# Editing a nanobody against a small ubiquitin-related modifier

The target is a small ubiquitin-related modifier from Streptophyta.

Target sequence: MSGAAIGEEEKKSANDQSDHINLKVKSQDGNEVFFRIKRSTQLKKLMKAYCDRLSVNFNAIAFLFDDCRLKAEQTPDELEMEDGDEIDAMLHQTGGTTL

Starting nanobody, numbered sequentially along the chain: EVQLVESGGGLVEAGGSLRLSCVASGLTSKRYILAWFRQVPGQEREFVSHISWLVGRTYYADSVKGRFTISRDNAKNAMYLQMNELKPDDTAVYYCAAVPIALFPSTAPEGFSFWGQGTQVTVSS

Here is the predicted structure of the unmutated complex.
Amino acid sequence: MSGAAIGEEEKKSANDQSDHINLKVKSQDGNEVFFRIKRSTQLKKLMKAYCDRLSVNFNAIAFLFDDCRLKAEQTPDELEMEDGDEIDAMLHQTGGTTL
Amino acid sequence: EVQLVESGGGLVEAGGSLRLSCVASGLTSKRYILAWFRQVPGQEREFVSHISWLVGRTYYADSVKGRFTISRDNAKNAMYLQMNELKPDDTAVYYCAAVPIALFPSTAPEGFSFWGQGTQVTVSS
């Protein structure tokens, strides 16, 4: 249901209040997971955490932002993501959800 | 559909200035990279500068740093290139290009999705 922000939280620096953002990952089957990550962190970390949570292969999910497929090495900062932005998680396989 | 139309090219003496404009229409999101490239006949397109549409983050090729300034005006759907201290080596056709930020891999021209028709800049010695 929700992403855990506590275990991924980094210590706040004096002038870096905007260095973390909250992102929502939405799937077509109604699942929503929330992540709080550093703007400089590669999205691979979020993608891997999401796939692990759903017990699916890393390559089974396409992650879309602004209708474009994301790459694992991209960061929120380079994509100019804002707090509260949404990523769509699309399952590649027909009938492929693992329970 | 994204459409890009350049203007402002012309003939100018070395040491002079020129301002190029690129009017962009059909930007369906605020998250694009807009860029200027230039091309001399018989050569590949060369990166000049790019700007992010949303926050206005800029980058310049080393050959133009300190002389050229890229800017944009979201209200007018326009990007600009202010070119100062022009040299004969700056003579080229200048192109406006655009790509969604999520698809932006590098300054290579193959990474850009949409292109204008170009505007000629000629710098006389």

All binding outcomes here are judged from predicted structures, so both are computed rather than measured.

Mutant 1. V55T changes a valine in the binder's CDR2 loop that rests against target E80. The modelled interaction gets much weaker, and the nanobody no longer has a reliable placement on the target. Threonine is about the size of valine, so the likely trouble is the polar hydroxyl that replaces a methyl group.

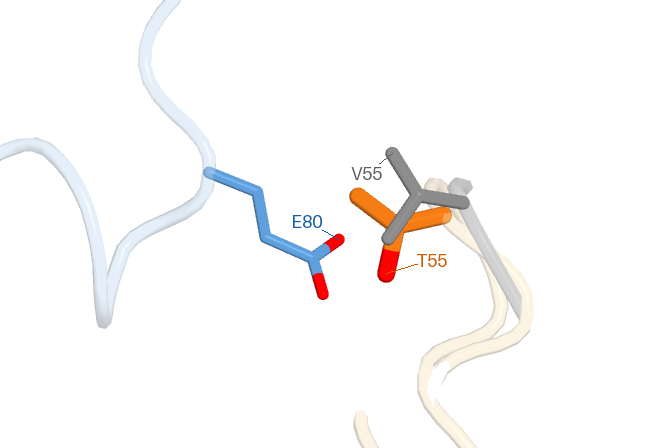
V55T laid onto the earlier design's pose, with the old side chain in gray, the new one in orange and target E80 in blue. Only one of the repeated predictions is pictured each time, with dashes for its possible hydrogen bonds; only those that persist from model to model count as bonds in the text.

Mutant 2. V55R replaces the same valine beside target E80 with arginine. This is predicted to boost binding, and the mutant becomes the parent sequence. R55 still lies against E80, adding backbone hydrogen bonds with target E80 and M81 and a salt bridge to D77. These gains apparently outweigh having the target's positive R39 nearby.

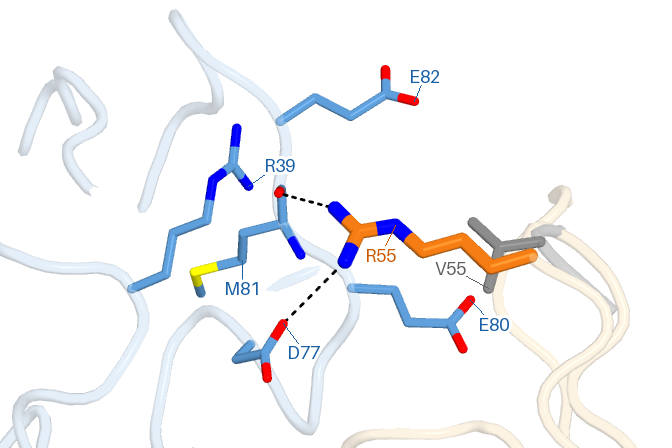
V55R with target R39, D77, E80, M81 and E82.

Mutant 3. L103F puts an aromatic ring in place of a CDR3 leucine that touches target C68. The edit is predicted to be harmful, so leucine stays. Phenylalanine also touches C68, and binder R31 even gains a salt bridge to target D66, so the contacts do not explain the loss.

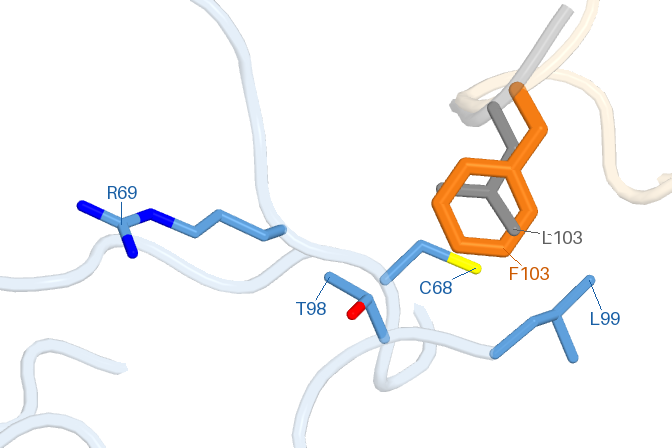
L103F with target C68, R69, T98 and L99.

Mutant 4. R55K swaps in lysine for the arginine that reaches target D77, E80 and M81. Predicted binding is about the same, and the parent sequence keeps arginine. Lysine preserves the packing and backbone hydrogen bond with E80 but gives up the bonds to D77 and M81, which suggests that those two are dispensable.

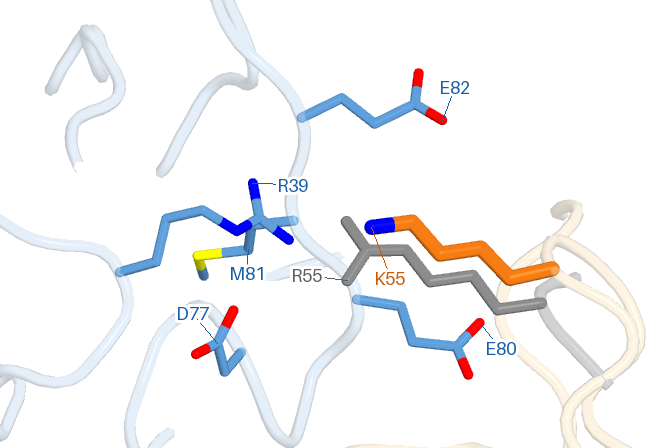
R55K among target R39, D77, E80, M81 and E82.

Mutant 5. R57E reverses the charge of a CDR2 arginine that forms a salt bridge with target D77 and hydrogen bonds to its backbone. The swap is predicted to be harmless, though it is not carried forward. E57 loses both bonds and sits near the target's negative E80. The contacts alone do not explain this tolerance, but position 57 may contribute little.

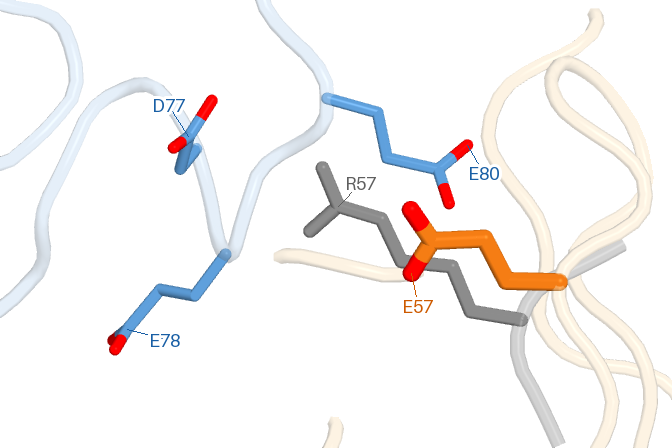
R57E with target D77, E78 and E80.

Mutant 6. S52N enlarges a CDR2 serine that hydrogen bonds to target E80. Predicted binding diminishes sharply, and no dependable bound arrangement emerges. Asparagine can also form hydrogen bonds, so the serine's small size and the exact placement of its hydroxyl are probably what count.

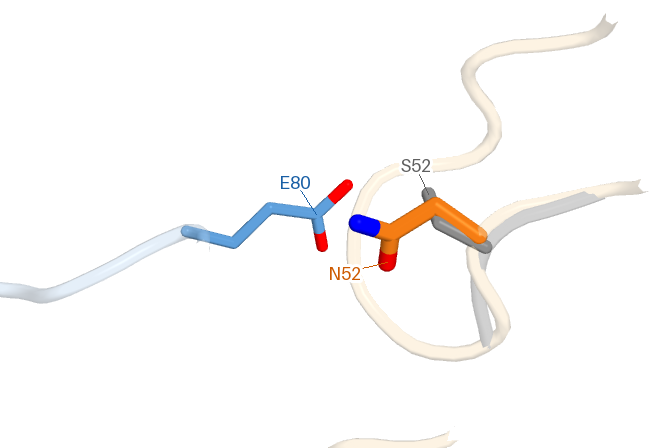
S52N laid onto the earlier design's pose, with target E80.

Mutant 7. S52W trades that serine, and its hydrogen bond to target E80, for tryptophan. The modelled interaction gets far weaker, and serine stays. The nanobody's position is again uncertain. With both a modest amide and a large ring faring badly, this site seems to have little spare room.

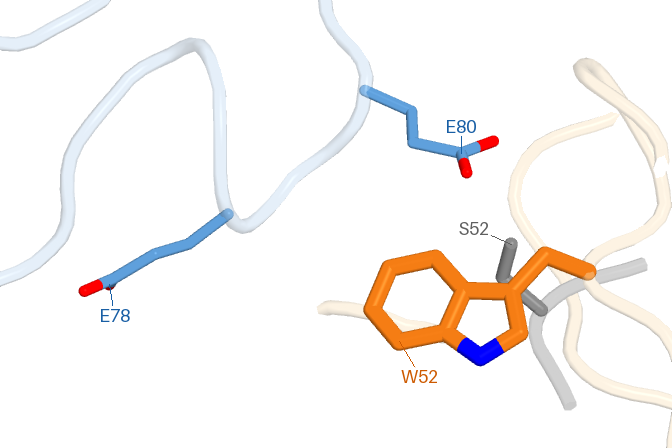
S52W with target E78 and E80.

Mutant 8. P100K replaces a CDR3 proline that leans on target C68. The modelled interaction gets stronger, and K100 joins the parent sequence. Lysine keeps the C68 contact and extends to target D66, lying against it, hydrogen bonding to its backbone and forming a salt bridge. A long, positive side chain plausibly suits this acidic loop.

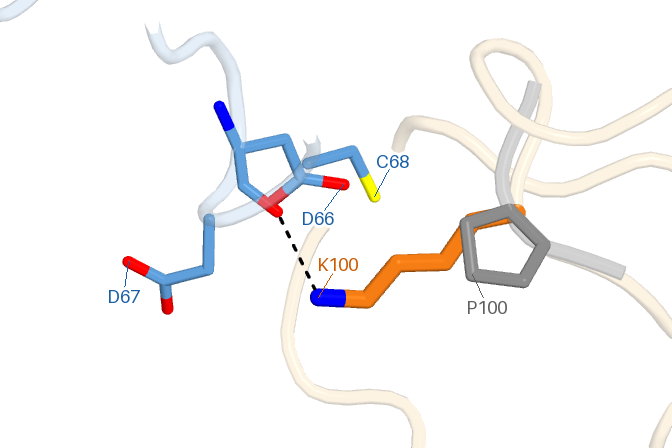
P100K beside target D66, D67 and C68.

Mutant 9. A102V adds two methyl groups to a CDR3 alanine that sits against target C68 and makes a backbone hydrogen bond to target Q74. The edit is predicted to be very harmful. Valine only grazes C68, and the Q74 bond disappears. Binder R55 also loses its salt bridge to target D77, and binder R57 its hydrogen bond to the target's E78 backbone. The extra bulk probably pushes the nanobody out of place.

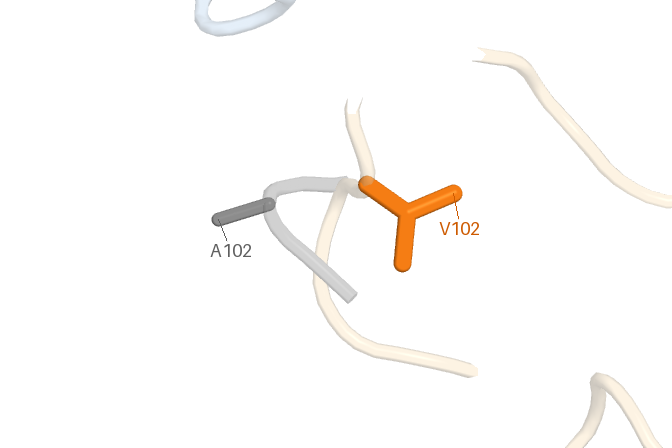
A102V with the old binder laid onto the new pose and no target residue close enough to be drawn.

Mutant 10. S29N changes a CDR1 serine that hydrogen bonds to target D66. The modelled interaction holds about steady, and the parent sequence is unchanged. Asparagine makes a hydrogen bond to the same residue, which may be all this position needs. Binder R55 loses its salt bridge to target D77, another hint that this bridge matters little.

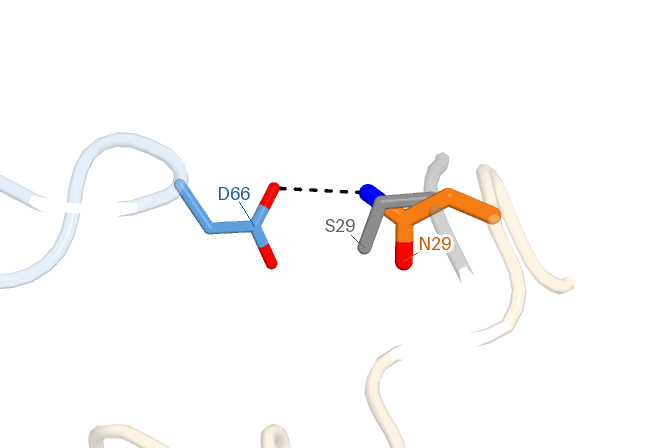
S29N with target D66.

Mutant 11. A102Y puts tyrosine in place of the alanine that contacts target C68 and Q74. This is predicted to diminish binding greatly. The complex has no convincing arrangement from which to read new contacts, but a large ring is unlikely to fit where the binder's backbone comes so close to the target.

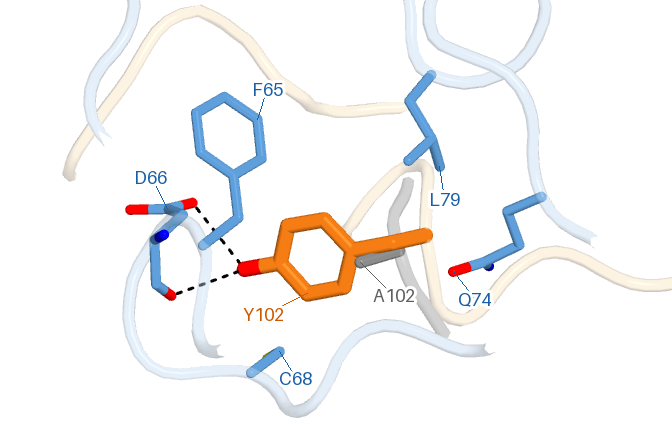
A102Y among target F65, D66, C68, Q74 and L79.

Mutant 12. R55T shortens the binder side chain that spans target D77, E80 and M81. The modelled interaction gets much weaker. Threonine touches E80 and hydrogen bonds to it, but reaches neither D77 nor M81. Hydrogen bonds also vanish between binder S29 and target D66, and between binder R57 and the target's E78 backbone. A short polar residue here seems to unsettle the wider interface.

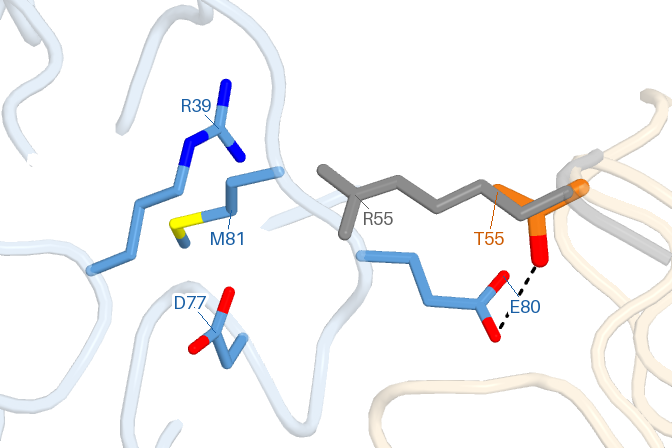
R55T with target R39, D77, E80 and M81.

Mutant 13. P105S changes a CDR3 proline that has no consistent contact with the target. The edit is predicted to be helpful and enters the parent sequence. Serine makes no lasting contact either, so direct interactions do not explain the gain. One possibility is that removing the rigid proline ring lets the loop settle more comfortably.

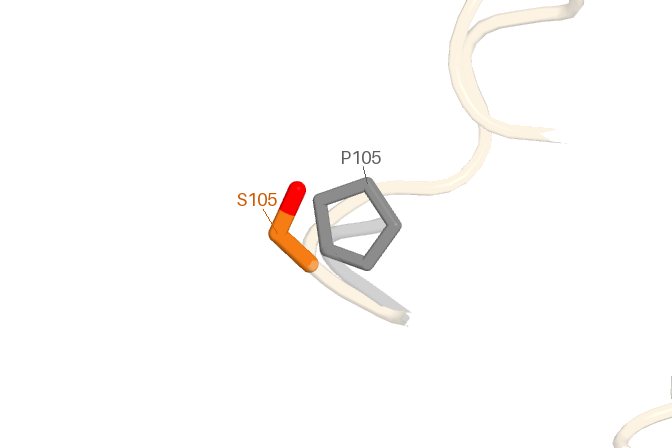
P105S, with no target residue close enough to be drawn.

Mutant 14. R55T is now made alongside S105, in a parent sequence whose arginine contacts target E80 and M81 but no longer bridges to D77. Predicted binding diminishes steeply. Threonine again touches and hydrogen bonds to E80 while missing M81, and binder R57 loses its bond to the target's D77 backbone. The cost of threonine therefore seems to go beyond a lost salt bridge.

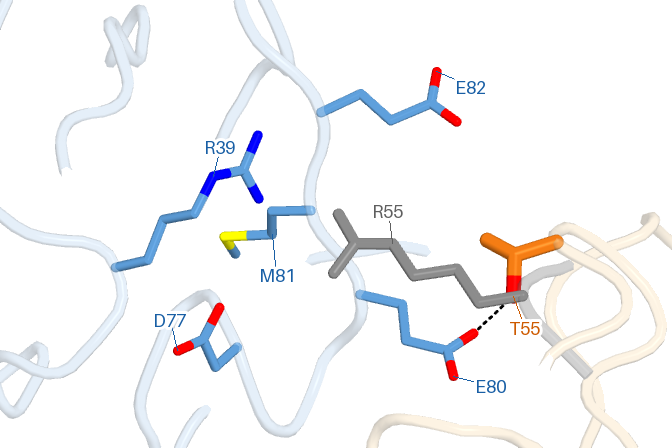
R55T among target R39, D77, E80, M81 and E82.

Mutant 15. I101R brings a charge to a CDR3 position where isoleucine nestles against target L79 and E80. The change is predicted to be severely harmful. Arginine touches L79 and hydrogen bonds to the target's E78 backbone, but leaves E80. Binder R55 loses its backbone bond to E80, and binder R57 loses contacts with target D77 and E80. Despite the acidic surroundings, this spot appears to need compact hydrophobic packing.

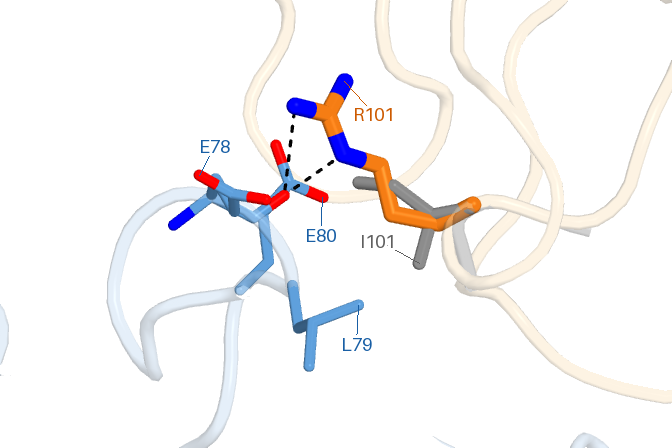
I101R with target E78, L79 and E80.

Mutant 16. S29D substitutes aspartate for the serine that hydrogen bonds to target D66. The modelled interaction gets far weaker, even though binder R57 gains a salt bridge to target D77. D29 lies against D66 without the hydrogen bond. Since the similarly sized but neutral asparagine is tolerated, repulsion between the two negative charges is the likely cause.

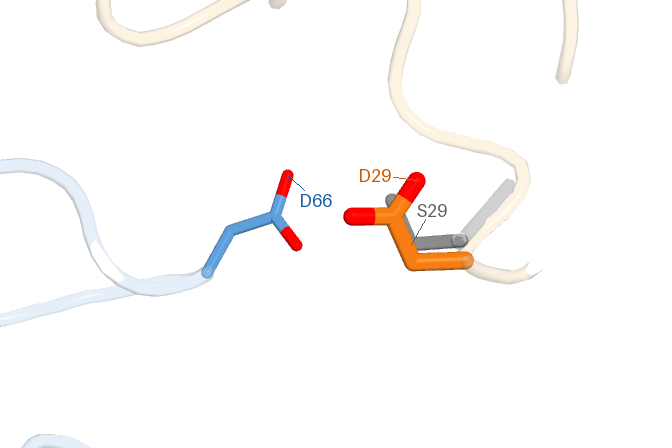
S29D with target D66.

Mutant 17. A102H installs histidine where alanine meets target C68 and bonds through its backbone to Q74. Predicted binding falls a long way, and the nanobody finds no well-defined seat on the target. Valine, tyrosine and histidine differ widely in chemistry, so their shared problem is probably that all are larger than alanine.

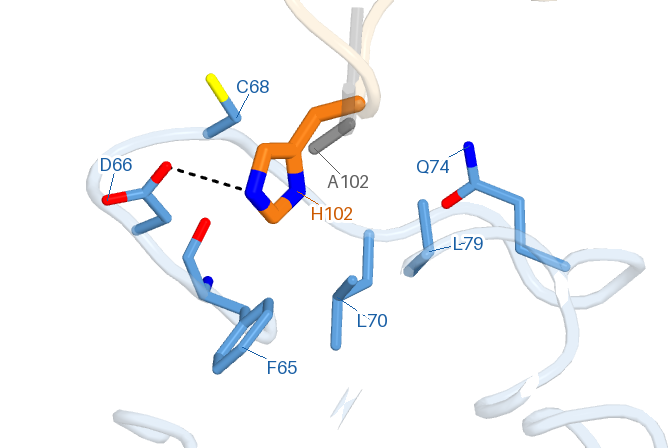
A102H among target F65, D66, C68, L70, Q74 and L79.

Mutant 18. R55N exchanges the arginine on target E80 and M81 for asparagine. The edit is predicted to be highly harmful. N55 hydrogen bonds to E80 but no longer rests against it or reaches M81. Binder S29 loses its bond to target D66 and binder R57 loses contacts with D77 and E80, although binder R31 now touches D66. Like threonine, asparagine may lack the nonpolar surface that valine, lysine and arginine can offer E80.

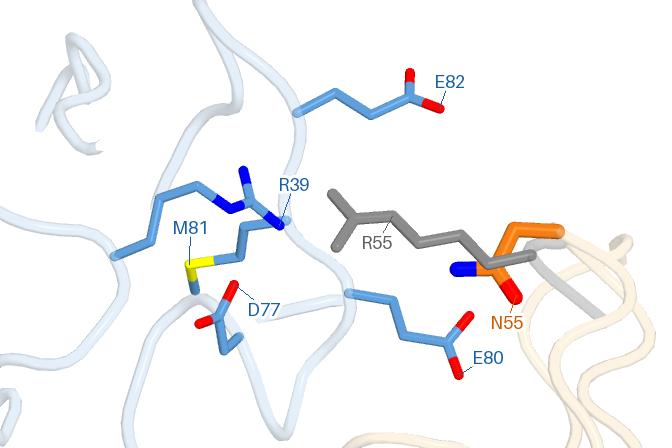
R55N with target R39, D77, E80, M81 and E82.

Mutant 19. L54A trims a CDR2 leucine that lies against target E82. The modelled interaction gets weaker, so leucine is retained. Alanine loses the E82 contact and only brushes target E80, which suggests that the longer side chain supplies useful packing.

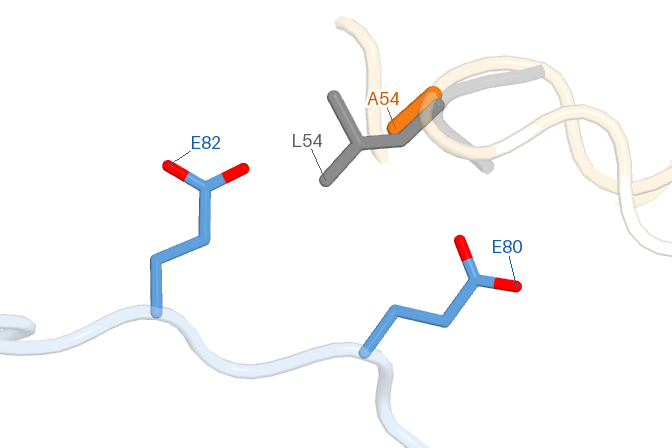
L54A with target E80 and E82.

The best design overall carries V55R, P100K and P105S. Its modelled interaction is much stronger than that of the starting nanobody, and its interface is predicted with confidence.

Final sequence: EVQLVESGGGLVEAGGSLRLSCVASGLTSKRYILAWFRQVPGQEREFVSHISWLRGRTYYADSVKGRFTISRDNAKNAMYLQMNELKPDDTAVYYCAAVKIALFSSTAPEGFSFWGQGTQVTVSS

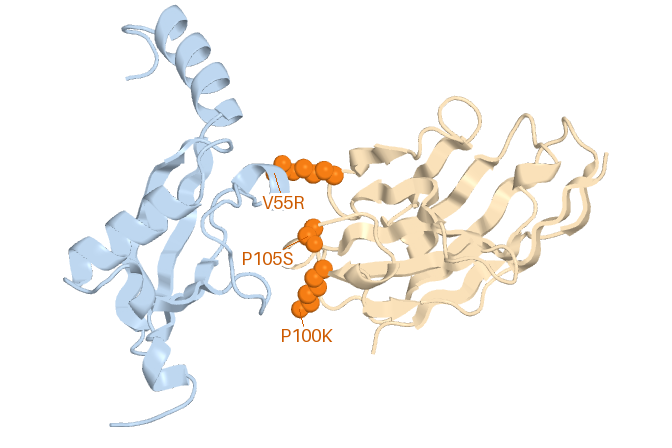
The whole final complex, with the target in pale blue, the binder in pale orange and the side chains that differ from the start as orange spheres.

The predictions favor a binder that covers two acidic stretches of the target, one around D66 and C68 and the other around E80. At the first, they favor a neutral hydrogen bond partner at binder position 29, either serine or asparagine, and a lysine at 100 that reaches D66. Against target C68, they prefer a small alanine at binder position 102, whose backbone bonds to target Q74, and leucine over phenylalanine at 103. Binder R31 links the two stretches by touching target F65 and forming salt bridges with E82 and D85, though no edit tests its importance.

Around target E80, the preferred binder residues are a small serine at 52, a leucine at 54 to cover target E82, and a hydrophobic isoleucine at 101 against target L79 and E80. Binder position 55 does best with a long, positive side chain, either arginine or lysine. Position 57 tolerates a charge reversal, and at 105 serine is favored over proline without any steady contact with the target.

The changes to avoid, according to the predictions, are extra bulk at binder positions 52 and 102, short polar residues at 55, a negative charge at 29 and arginine at 101. Positive charge appears to help on this acidic surface where the new side chain also preserves the packing of the residue it replaces.